# A two-helix minibinder on an ArsR-type domain: residues at the interface

## The starting pose

The target is an HTH arsR-type domain-containing protein from an unclassified Candidatus Bathyarchaeota, and the sequence used may be one domain of it. ArsR-family proteins are typically DNA-binding transcriptional regulators.

Target sequence: MEETKERHQRYLRAMNNPVRRKILRELKGGSATIEDLKTRTDLDEKTLSWHLDILEWGYCVEKQMKDNRVYYLLTKEGSVIDYIDK

The binder is a 66-residue minibinder.

Starting design: QKMTKKEYIKMFKEDYSILSKIAQTLKKAGDEKAKELLKFVKKMLYNLMDDYREQMRKFEEEEALQ

This is the structural model for those sequences.
């Protein structure tokens, strides 16, 4: 019970931010590397990395290793972004 | 790091507002993916309300000891 409430609190903190919602919108089409996301969001790498860490901590994105590269992709819960206005 | 009562209420109102809006959007969409996500959002709303009641009891208890 307390663990579930913690997960929901983390999710809310991660999702309730317009910059992070912009990042999530850029993942709607599929997984992306940090380089892809830099180009699509115009965020510097340090800022983007910090937001991605918060999104992962909040269960909105997950990492996937493929060909020695890190890809970010939406979780099921992160796909709520599909239903939020731009 | 302990949140004040006022700060907590502000955060709760913001969280409730965005979840309510998301729930409304999911209901309007009505497709199978939206129905699944609505179950998740409704569970979050329930837990948010339960947490609110518990935290308010704790704040009131602290105030009574002063």
């Amino acid at each position: 019970m307390e663990e579930t409430k913690e997960r929901h609190q983390r999710y809310l903190r991660a999702m309730n931010n317009p910059v992070r919602r912009k990042i999530l919108r850029e993942l709607k089409g599929g997984s992306a590397t940090i380089e892809d996301l830099k180009t699509r969001t115009d965020l510097d790498e340090k800022t983007l990395s910090w937001h991605l860490d918060i999104l992962e901590w909040g269960y909105c994105v997950e990492k996937q290793m493929k060909d020695n590269r890190v890809y970010y992709l939406l979780t099921k819960e992160g796909s709520v972004i599909d239903y939020i206005d731009k | 790091q302990k949140m004040t009562k006022k700060e907590y209420i502000k955060m709760f109102k913001e969280d409730y507002s965005i979840l309510s809006k998301i729930a409304q959007t999911l209901k309007k969409a009505g497709d199978e993916k939206a129905k699944e996500l609505l179950k998740f959002v409704k569970k979050m709303l329930y837990n948010l309300m339960d947490d609110y009641r518990e935290q308010m009891r704790k704040f009131e208890e602290e105030e009574a000891l002063q």

No binding experiment stands behind this account: the structures and the effects on binding are all a model's predictions.

In the starting pose, two binder helices lie against two stretches of the target, one near its N-terminus (K5 to N16) and one near its C-terminus (K76 to I84). On binder helix 1, D15 forms a salt bridge with target R13 and also touches L12, where L19 joins it. I18 meets N16, I22 meets V80 and I84, and T25, L26 and A29 gather around Y83. On binder helix 2, E36 pairs with target K76, L37 covers K76, V80 and Y83, F40 rests against Y11 and E77, M44 touches H8 and Y11, N47 reaches K5 and H8, and D50 pairs with K5. Each design below is compared with the running best, which at first is this one.

## Around Y11 and Y83

Consider I22L with F40Y, which is predicted to worsen binding by a wide margin. Binder I22 touches target V80 and I84, and L22 keeps only V80. F40 lies on Y11 and E77, and Y40 holds no lasting contact. The added hydroxyl probably suits this largely apolar spot poorly, though the two swaps are not separated. The starting design remains the running best.

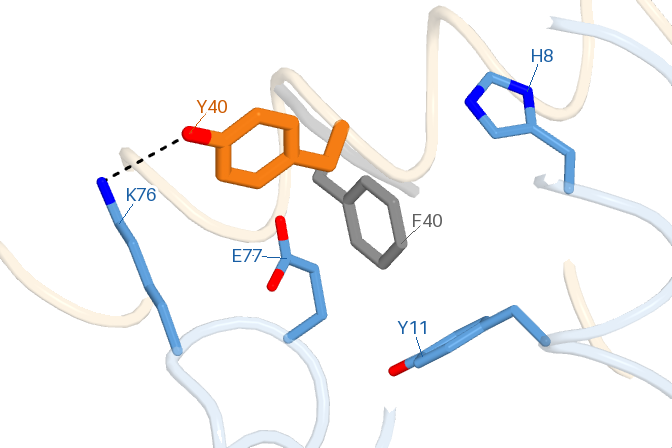
Close-up of F40Y beside target residues H8, Y11, K76 and E77, with the old side chain in gray, the new one in orange and the target in blue. In every panel, a dashed line is a polar contact in that particular model; only those that persist from model to model count as bonds in the text.

The next design pairs I18H with F40Y, and the consequence for complex formation is a large predicted loss. Binder I18 sits against target N16 and F40 against Y11 and E77, but the model finds no reliable placement for the altered binder, so its new contacts cannot be read. Both swaps make an apolar side chain more polar, which may weaken the fit. The running best is unchanged.

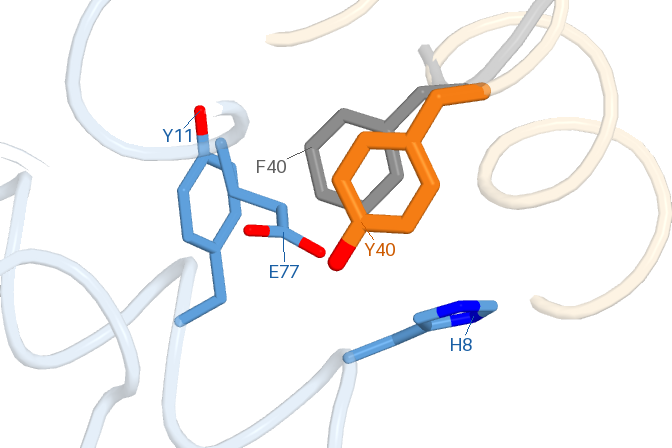
Close-up of F40Y beside target residues H8, Y11 and E77.

Per the model, E14P with D31A probably lowers affinity for the target, and by a lot. Binder E14 only grazes target N16, while D31, in the loop between the helices, hydrogen-bonds to Y83. Alanine cannot make that side-chain bond, and proline inside helix 1 is likely to disturb the helix itself. The pose is no longer dependable, so the shares of the two swaps stay unknown. The starting design is kept.

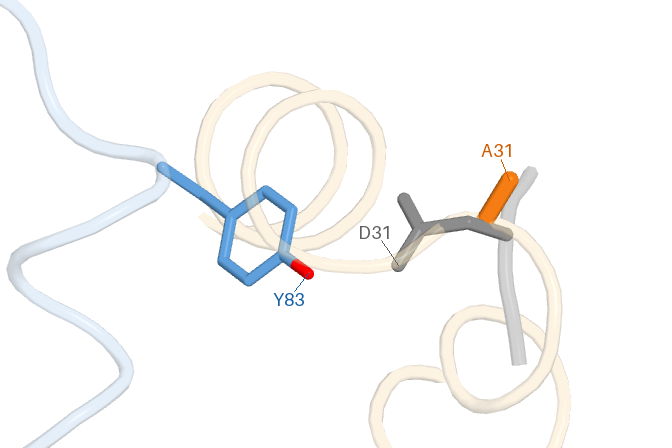
Close-up of D31A beside target residue Y83, with the variant laid onto the earlier design's pose.

## Helix 2 against H8 and K76

It is L19M, E36M and M44I that are being evaluated together, and the resulting binder is predicted to be looser than the running best. M19 still touches target L12, and I44 keeps H8 and Y11 while adding L12. The clearest change is at position 36, where the salt bridge with K76 disappears and methionine makes no lasting contact. Losing that charge pair is a plausible reason, but contacts from I22 to V80 and D50 to K5 fade too. The design is set aside.

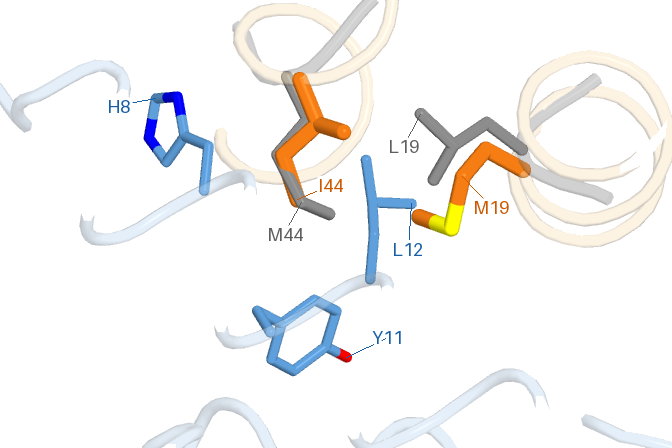
Close-up of M44I and L19M beside target residues H8, Y11 and L12.

For F40N with D50Q, the predicted interface is likely far worse than that of the running best. Binder F40 covers target Y11 and E77, and D50 forms a salt bridge with K5. Asparagine is smaller and polar, and glutamine has no charge to offer the lysine, so both swaps plausibly cost something. The model gives no trustworthy pose in which to weigh them. The running best stands.

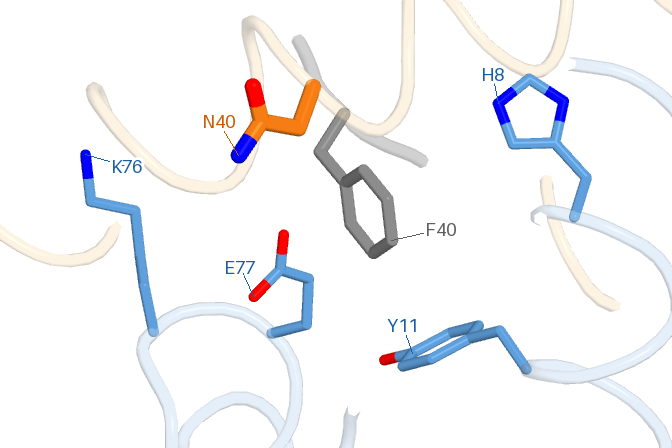
Close-up of F40N beside target residues H8, Y11, K76 and E77.

Consider L37F, K43V and D51S, which together are predicted to worsen binding. F37 keeps target K76, V80 and Y83 and adds S79, V43 still meets H8, and S51 stays at the margin of K5 and Q9. Elsewhere D15 gains a hydrogen bond to N16, while K33 loses its salt bridge with D82. That lost charge pair may contribute, but the contacts do not fully explain the result. The starting design is retained.

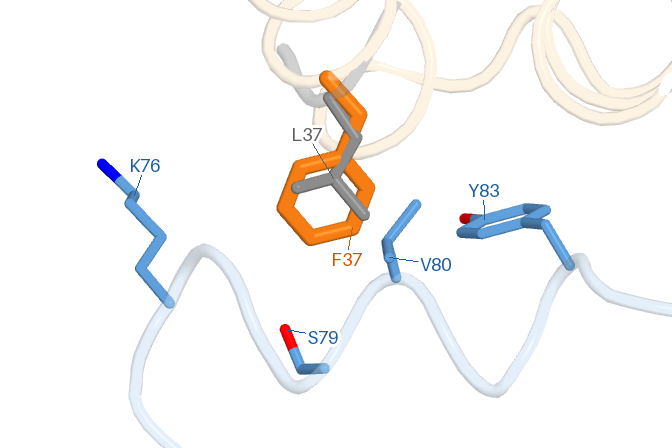
Close-up of L37F beside target residues K76, S79, V80 and Y83.

The next design combines L19I, A29T and A34K, and its consequence for complex formation is a large predicted loss. I19 holds target L12 and K34 holds Y83, but T29 makes only slight contact with Y83, where A29 had a firmer one. D31 also loses its hydrogen bond to Y83, and K33 its salt bridge with D82. The bulkier side chains may loosen the fit around Y83, despite new contacts from D15, M44 and D51. None of the three is carried forward.

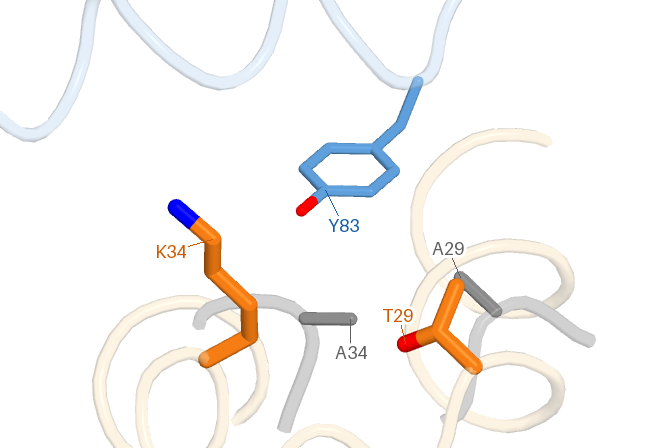
Close-up of A34K and A29T beside target residue Y83.

## Charges near K76 and D85

Per the model, K21E with E36D probably boosts affinity for the target. At position 21 the binder's lysine lies at the edge of target D85, and the glutamate lies at the edge of K86 instead. D36 preserves the salt bridge with K76 using a shorter acid. Exchanging a like charge near K86 for an opposite one is a reasonable explanation, though the swaps were made together. Both are carried forward, and this design becomes the running best.

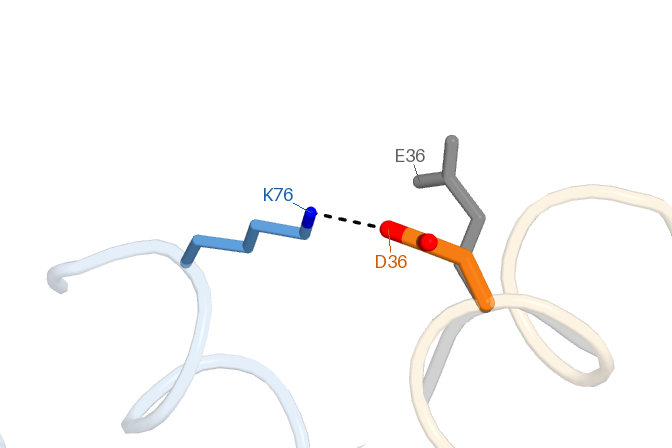
Close-up of E36D beside target residue K76.

It is L26Q, D36E and E54Q that are being evaluated next, and the resulting binder is predicted to be far looser than the running best. Binder L26 lies against target Y83, D36 pairs with K76, and E54 only brushes K5. Placing a polar amide against the tyrosine ring is a likely cost. Glutamate at position 36 paired with K76 in the starting design, so it is a less obvious culprit. With no dependable pose, the question stays open, and the running best keeps L26, D36 and E54.

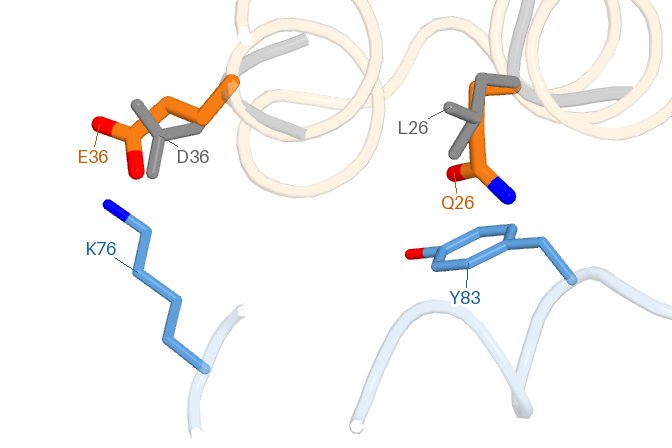
Close-up of L26Q and D36E beside target residues K76 and Y83, with the variant laid onto the earlier design's pose.

For F40H with N47D, the predicted interface is likely far worse than that of the running best. In this background binder F40 touches target Y11, E77 and V80, and N47 contacts K5 and hydrogen-bonds to H8. Histidine keeps an aromatic ring but is more polar than phenylalanine, which may suit the apolar part of this site less well. The new pose is too uncertain to show what N47D does. Neither swap is kept.

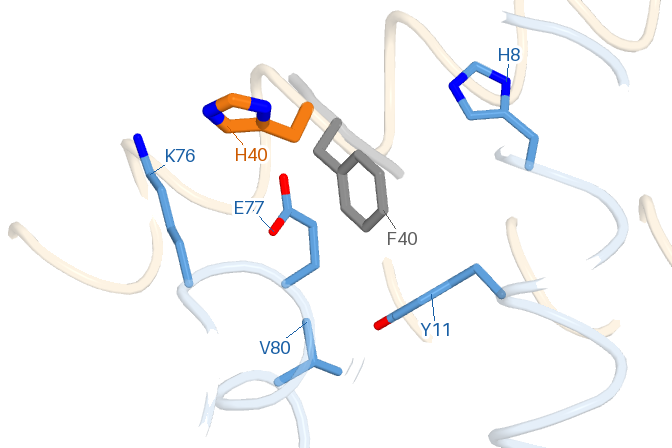
Close-up of F40H beside target residues H8, Y11, K76, E77 and V80.

## Between I84, H8 and Y83

Consider E14Q, I22A and N47H, which together are predicted to improve binding. Q14 remains at the edge of target N16, and A22 makes lighter contact with V80, Y83 and I84 than I22 did with V80 and I84. H47 keeps K5 and the hydrogen bond to H8, and now also lies against H8. E21 gains contact with I84 and a hydrogen bond to the backbone of D85, while contacts from A29 and A34 to Y83 are lost, as is the K33 salt bridge with D82. The added contacts may outweigh the losses, but no single swap can be credited. All three are carried forward in the new running best.

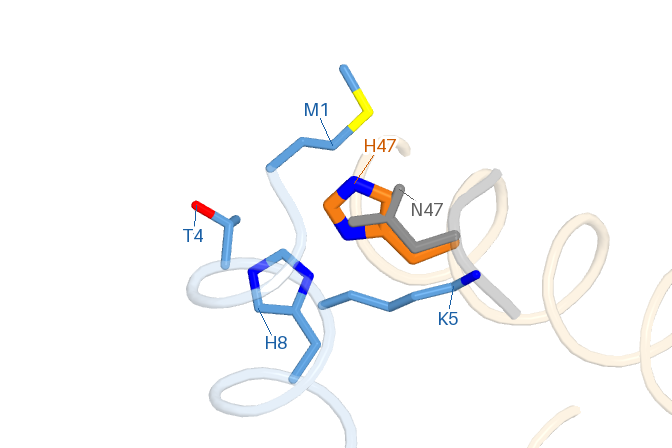
Close-up of N47H beside target residues M1, T4, K5 and H8.

The next design brings L26I, L37A and D51E, and the consequence for complex formation is a predicted loss. I26 still covers target Y83, and E51 keeps its hydrogen bond to Q9. A37 holds Y83 but no longer reaches K76, in keeping with its smaller side chain. E21 also loses its contacts with I84 and D85, and a regained K33 salt bridge with D82 does not appear to compensate. The running best is unchanged.

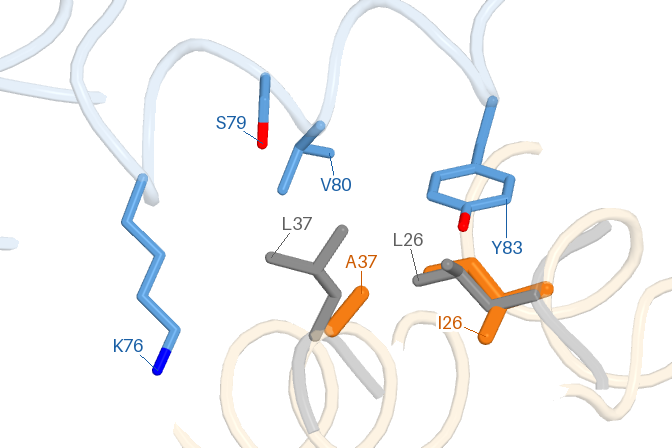
Close-up of L37A and L26I beside target residues K76, S79, V80 and Y83.

Per the model, F40Y with L48T probably lowers affinity for the target. Y40 keeps target Y11 and E77 and trades V80 for H8, while T48, like L48, makes only marginal contact with L12. Both swaps add a hydroxyl to an apolar position, a plausible cost that the contact pattern alone does not prove. F40 and L48 stay in the running best.

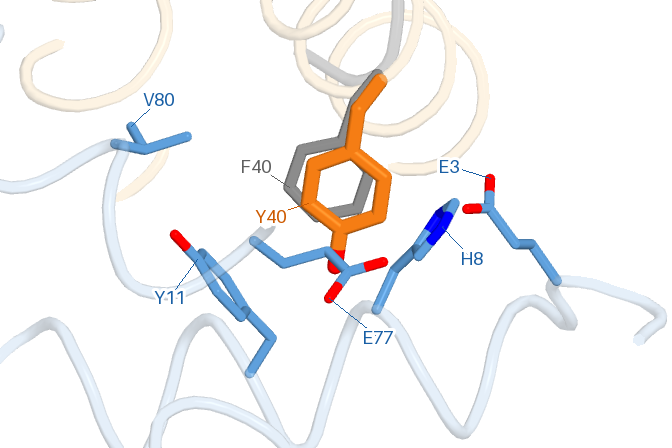
Close-up of F40Y beside target residues E3, H8, Y11, E77 and V80.

## From N16 to R13

It is I18L with M44V that is being evaluated, and the resulting binder is predicted to be tighter than the running best. Binder I18 touches target N16 and I84, and L18 adds M15 and R21. V44 keeps H8 and exchanges Y11 for L12, which L48 now meets as well, while K43 loses H8. The wider apolar contact of L18 may help, although M44V could also contribute. Both swaps are carried forward, giving a new running best.

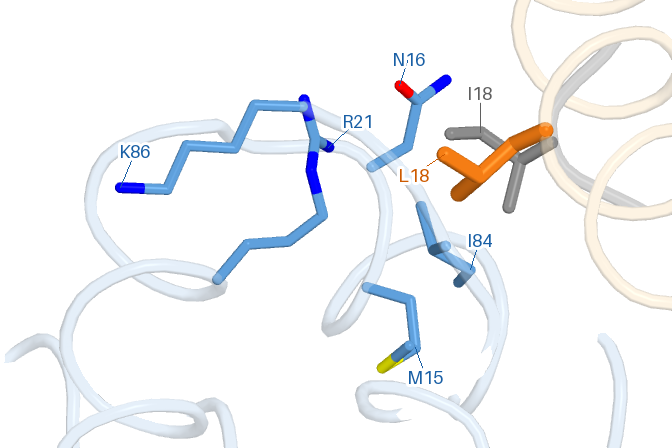
Close-up of I18L beside target residues M15, N16, R21, I84 and K86.

For K2S, D15Y and K43L, the predicted interface is likely far worse than that of the running best. Binder D15 touches target L12, pairs with R13 and hydrogen-bonds to N16, whereas K2 has no lasting contact and K43 only skims H8. Tyrosine carries no negative charge for R13, so D15Y is the likeliest source of trouble. No reliable pose confirms it. The running best keeps all three original residues.

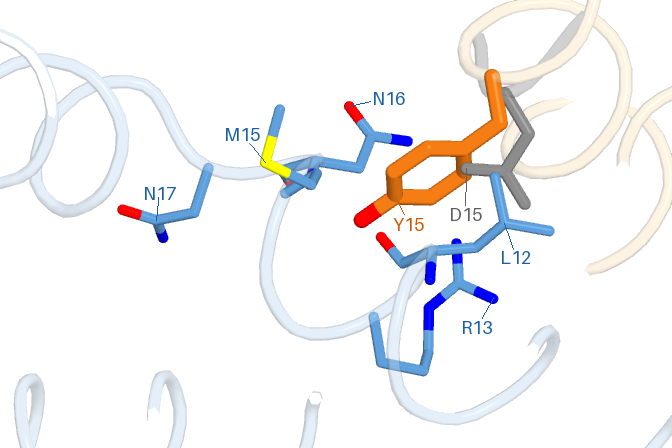
Close-up of D15Y beside target residues L12, R13, M15, N16 and N17, with the variant laid onto the earlier design's pose.

Consider Q14L with D15V, which is predicted to worsen binding severely. Binder Q14 sits at the edge of target N16, and D15 has the contacts just described. Valine can neither pair with R13 nor hydrogen-bond through its side chain, which plausibly accounts for much of the loss. Q14L may add to it, and the altered pose is not dependable. The running best stays in place.

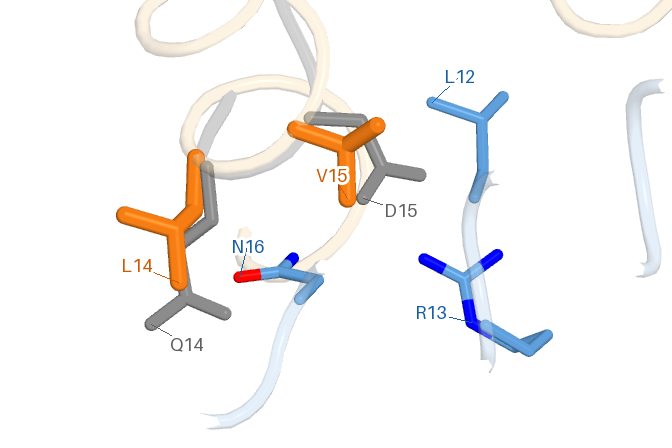
Close-up of D15V and Q14L beside target residues L12, R13 and N16.

The next design joins L19E with A22R, and the consequence for complex formation is essentially no predicted difference. E19 gives up target L12 for a hydrogen bond to Y11. R22 still touches I84 and gains a hydrogen bond to N16, but lies near the like-charged R21. A29, D31 and K33 gain contacts with Y83, while D15 loses L12 and L18 loses M15 and R21. Gains and losses may roughly cancel. The swaps are not carried forward.

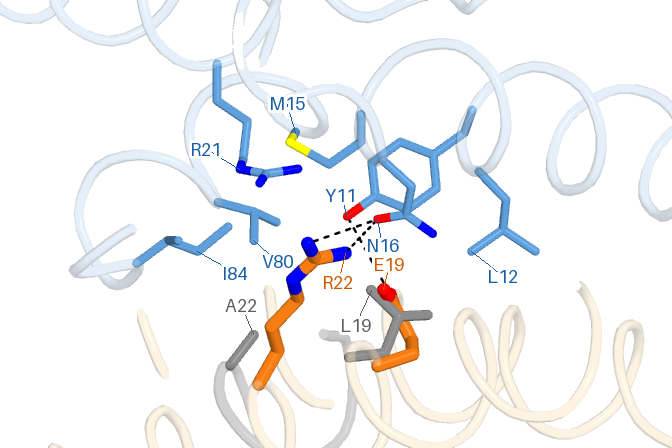
Close-up of A22R and L19E beside target residues Y11, L12, M15, N16, R21, V80 and I84.

The overall best is therefore the design that brought in I18L and M44V, which also carries E14Q, K21E, I22A, E36D and N47H. It is predicted to bind far better than the starting design, in a pose the model holds with confidence.

Final design: QKMTKKEYIKMFKQDYSLLSEAAQTLKKAGDEKAKDLLKFVKKVLYHLMDDYREQMRKFEEEEALQ

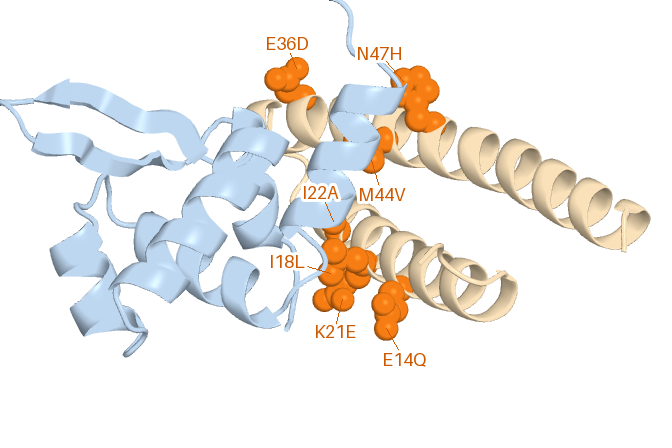
The whole final complex, with the target in pale blue, the binder in pale orange and the side chains that differ from the start as orange spheres.

## What this target wants from a binder

The predictions favor a binder that matches the target's charges at both ends of the interface and keeps apolar side chains between them. An acid at binder position 15 suits target R13: tyrosine and valine there both come with large predicted losses, though always beside other swaps. An acid at position 36 suits K76. Aspartate appears in the best design, but its advantage over glutamate is not isolated. D50 pairs with K5, and its one replacement, by glutamine, fares badly alongside F40N.

Phenylalanine is the favored choice at position 40, against Y11, E77 and V80. Tyrosine, asparagine and histidine all accompany predicted losses, so added polarity is best avoided there. Leucine is favored at positions 26 and 37, near Y83 and K76, although every alternative was tried in company. At position 18 leucine looks promising for its reach across M15, N16, R21 and I84, while histidine does not.

Other positions are more forgiving or less clear. Position 22 accepts alanine, and arginine together with L19E is predicted to be neutral, so neither a large apolar residue at 22 nor leucine at 19 seems essential. Histidine at 47, near K5 and H8, and valine at 44, near H8 and L12, belong to the best design, but their separate effects are unknown. Glutamate at 21 can reach I84 and the backbone of D85, despite the like charge of D85 nearby. Proline at position 14, within helix 1, is best avoided on general grounds.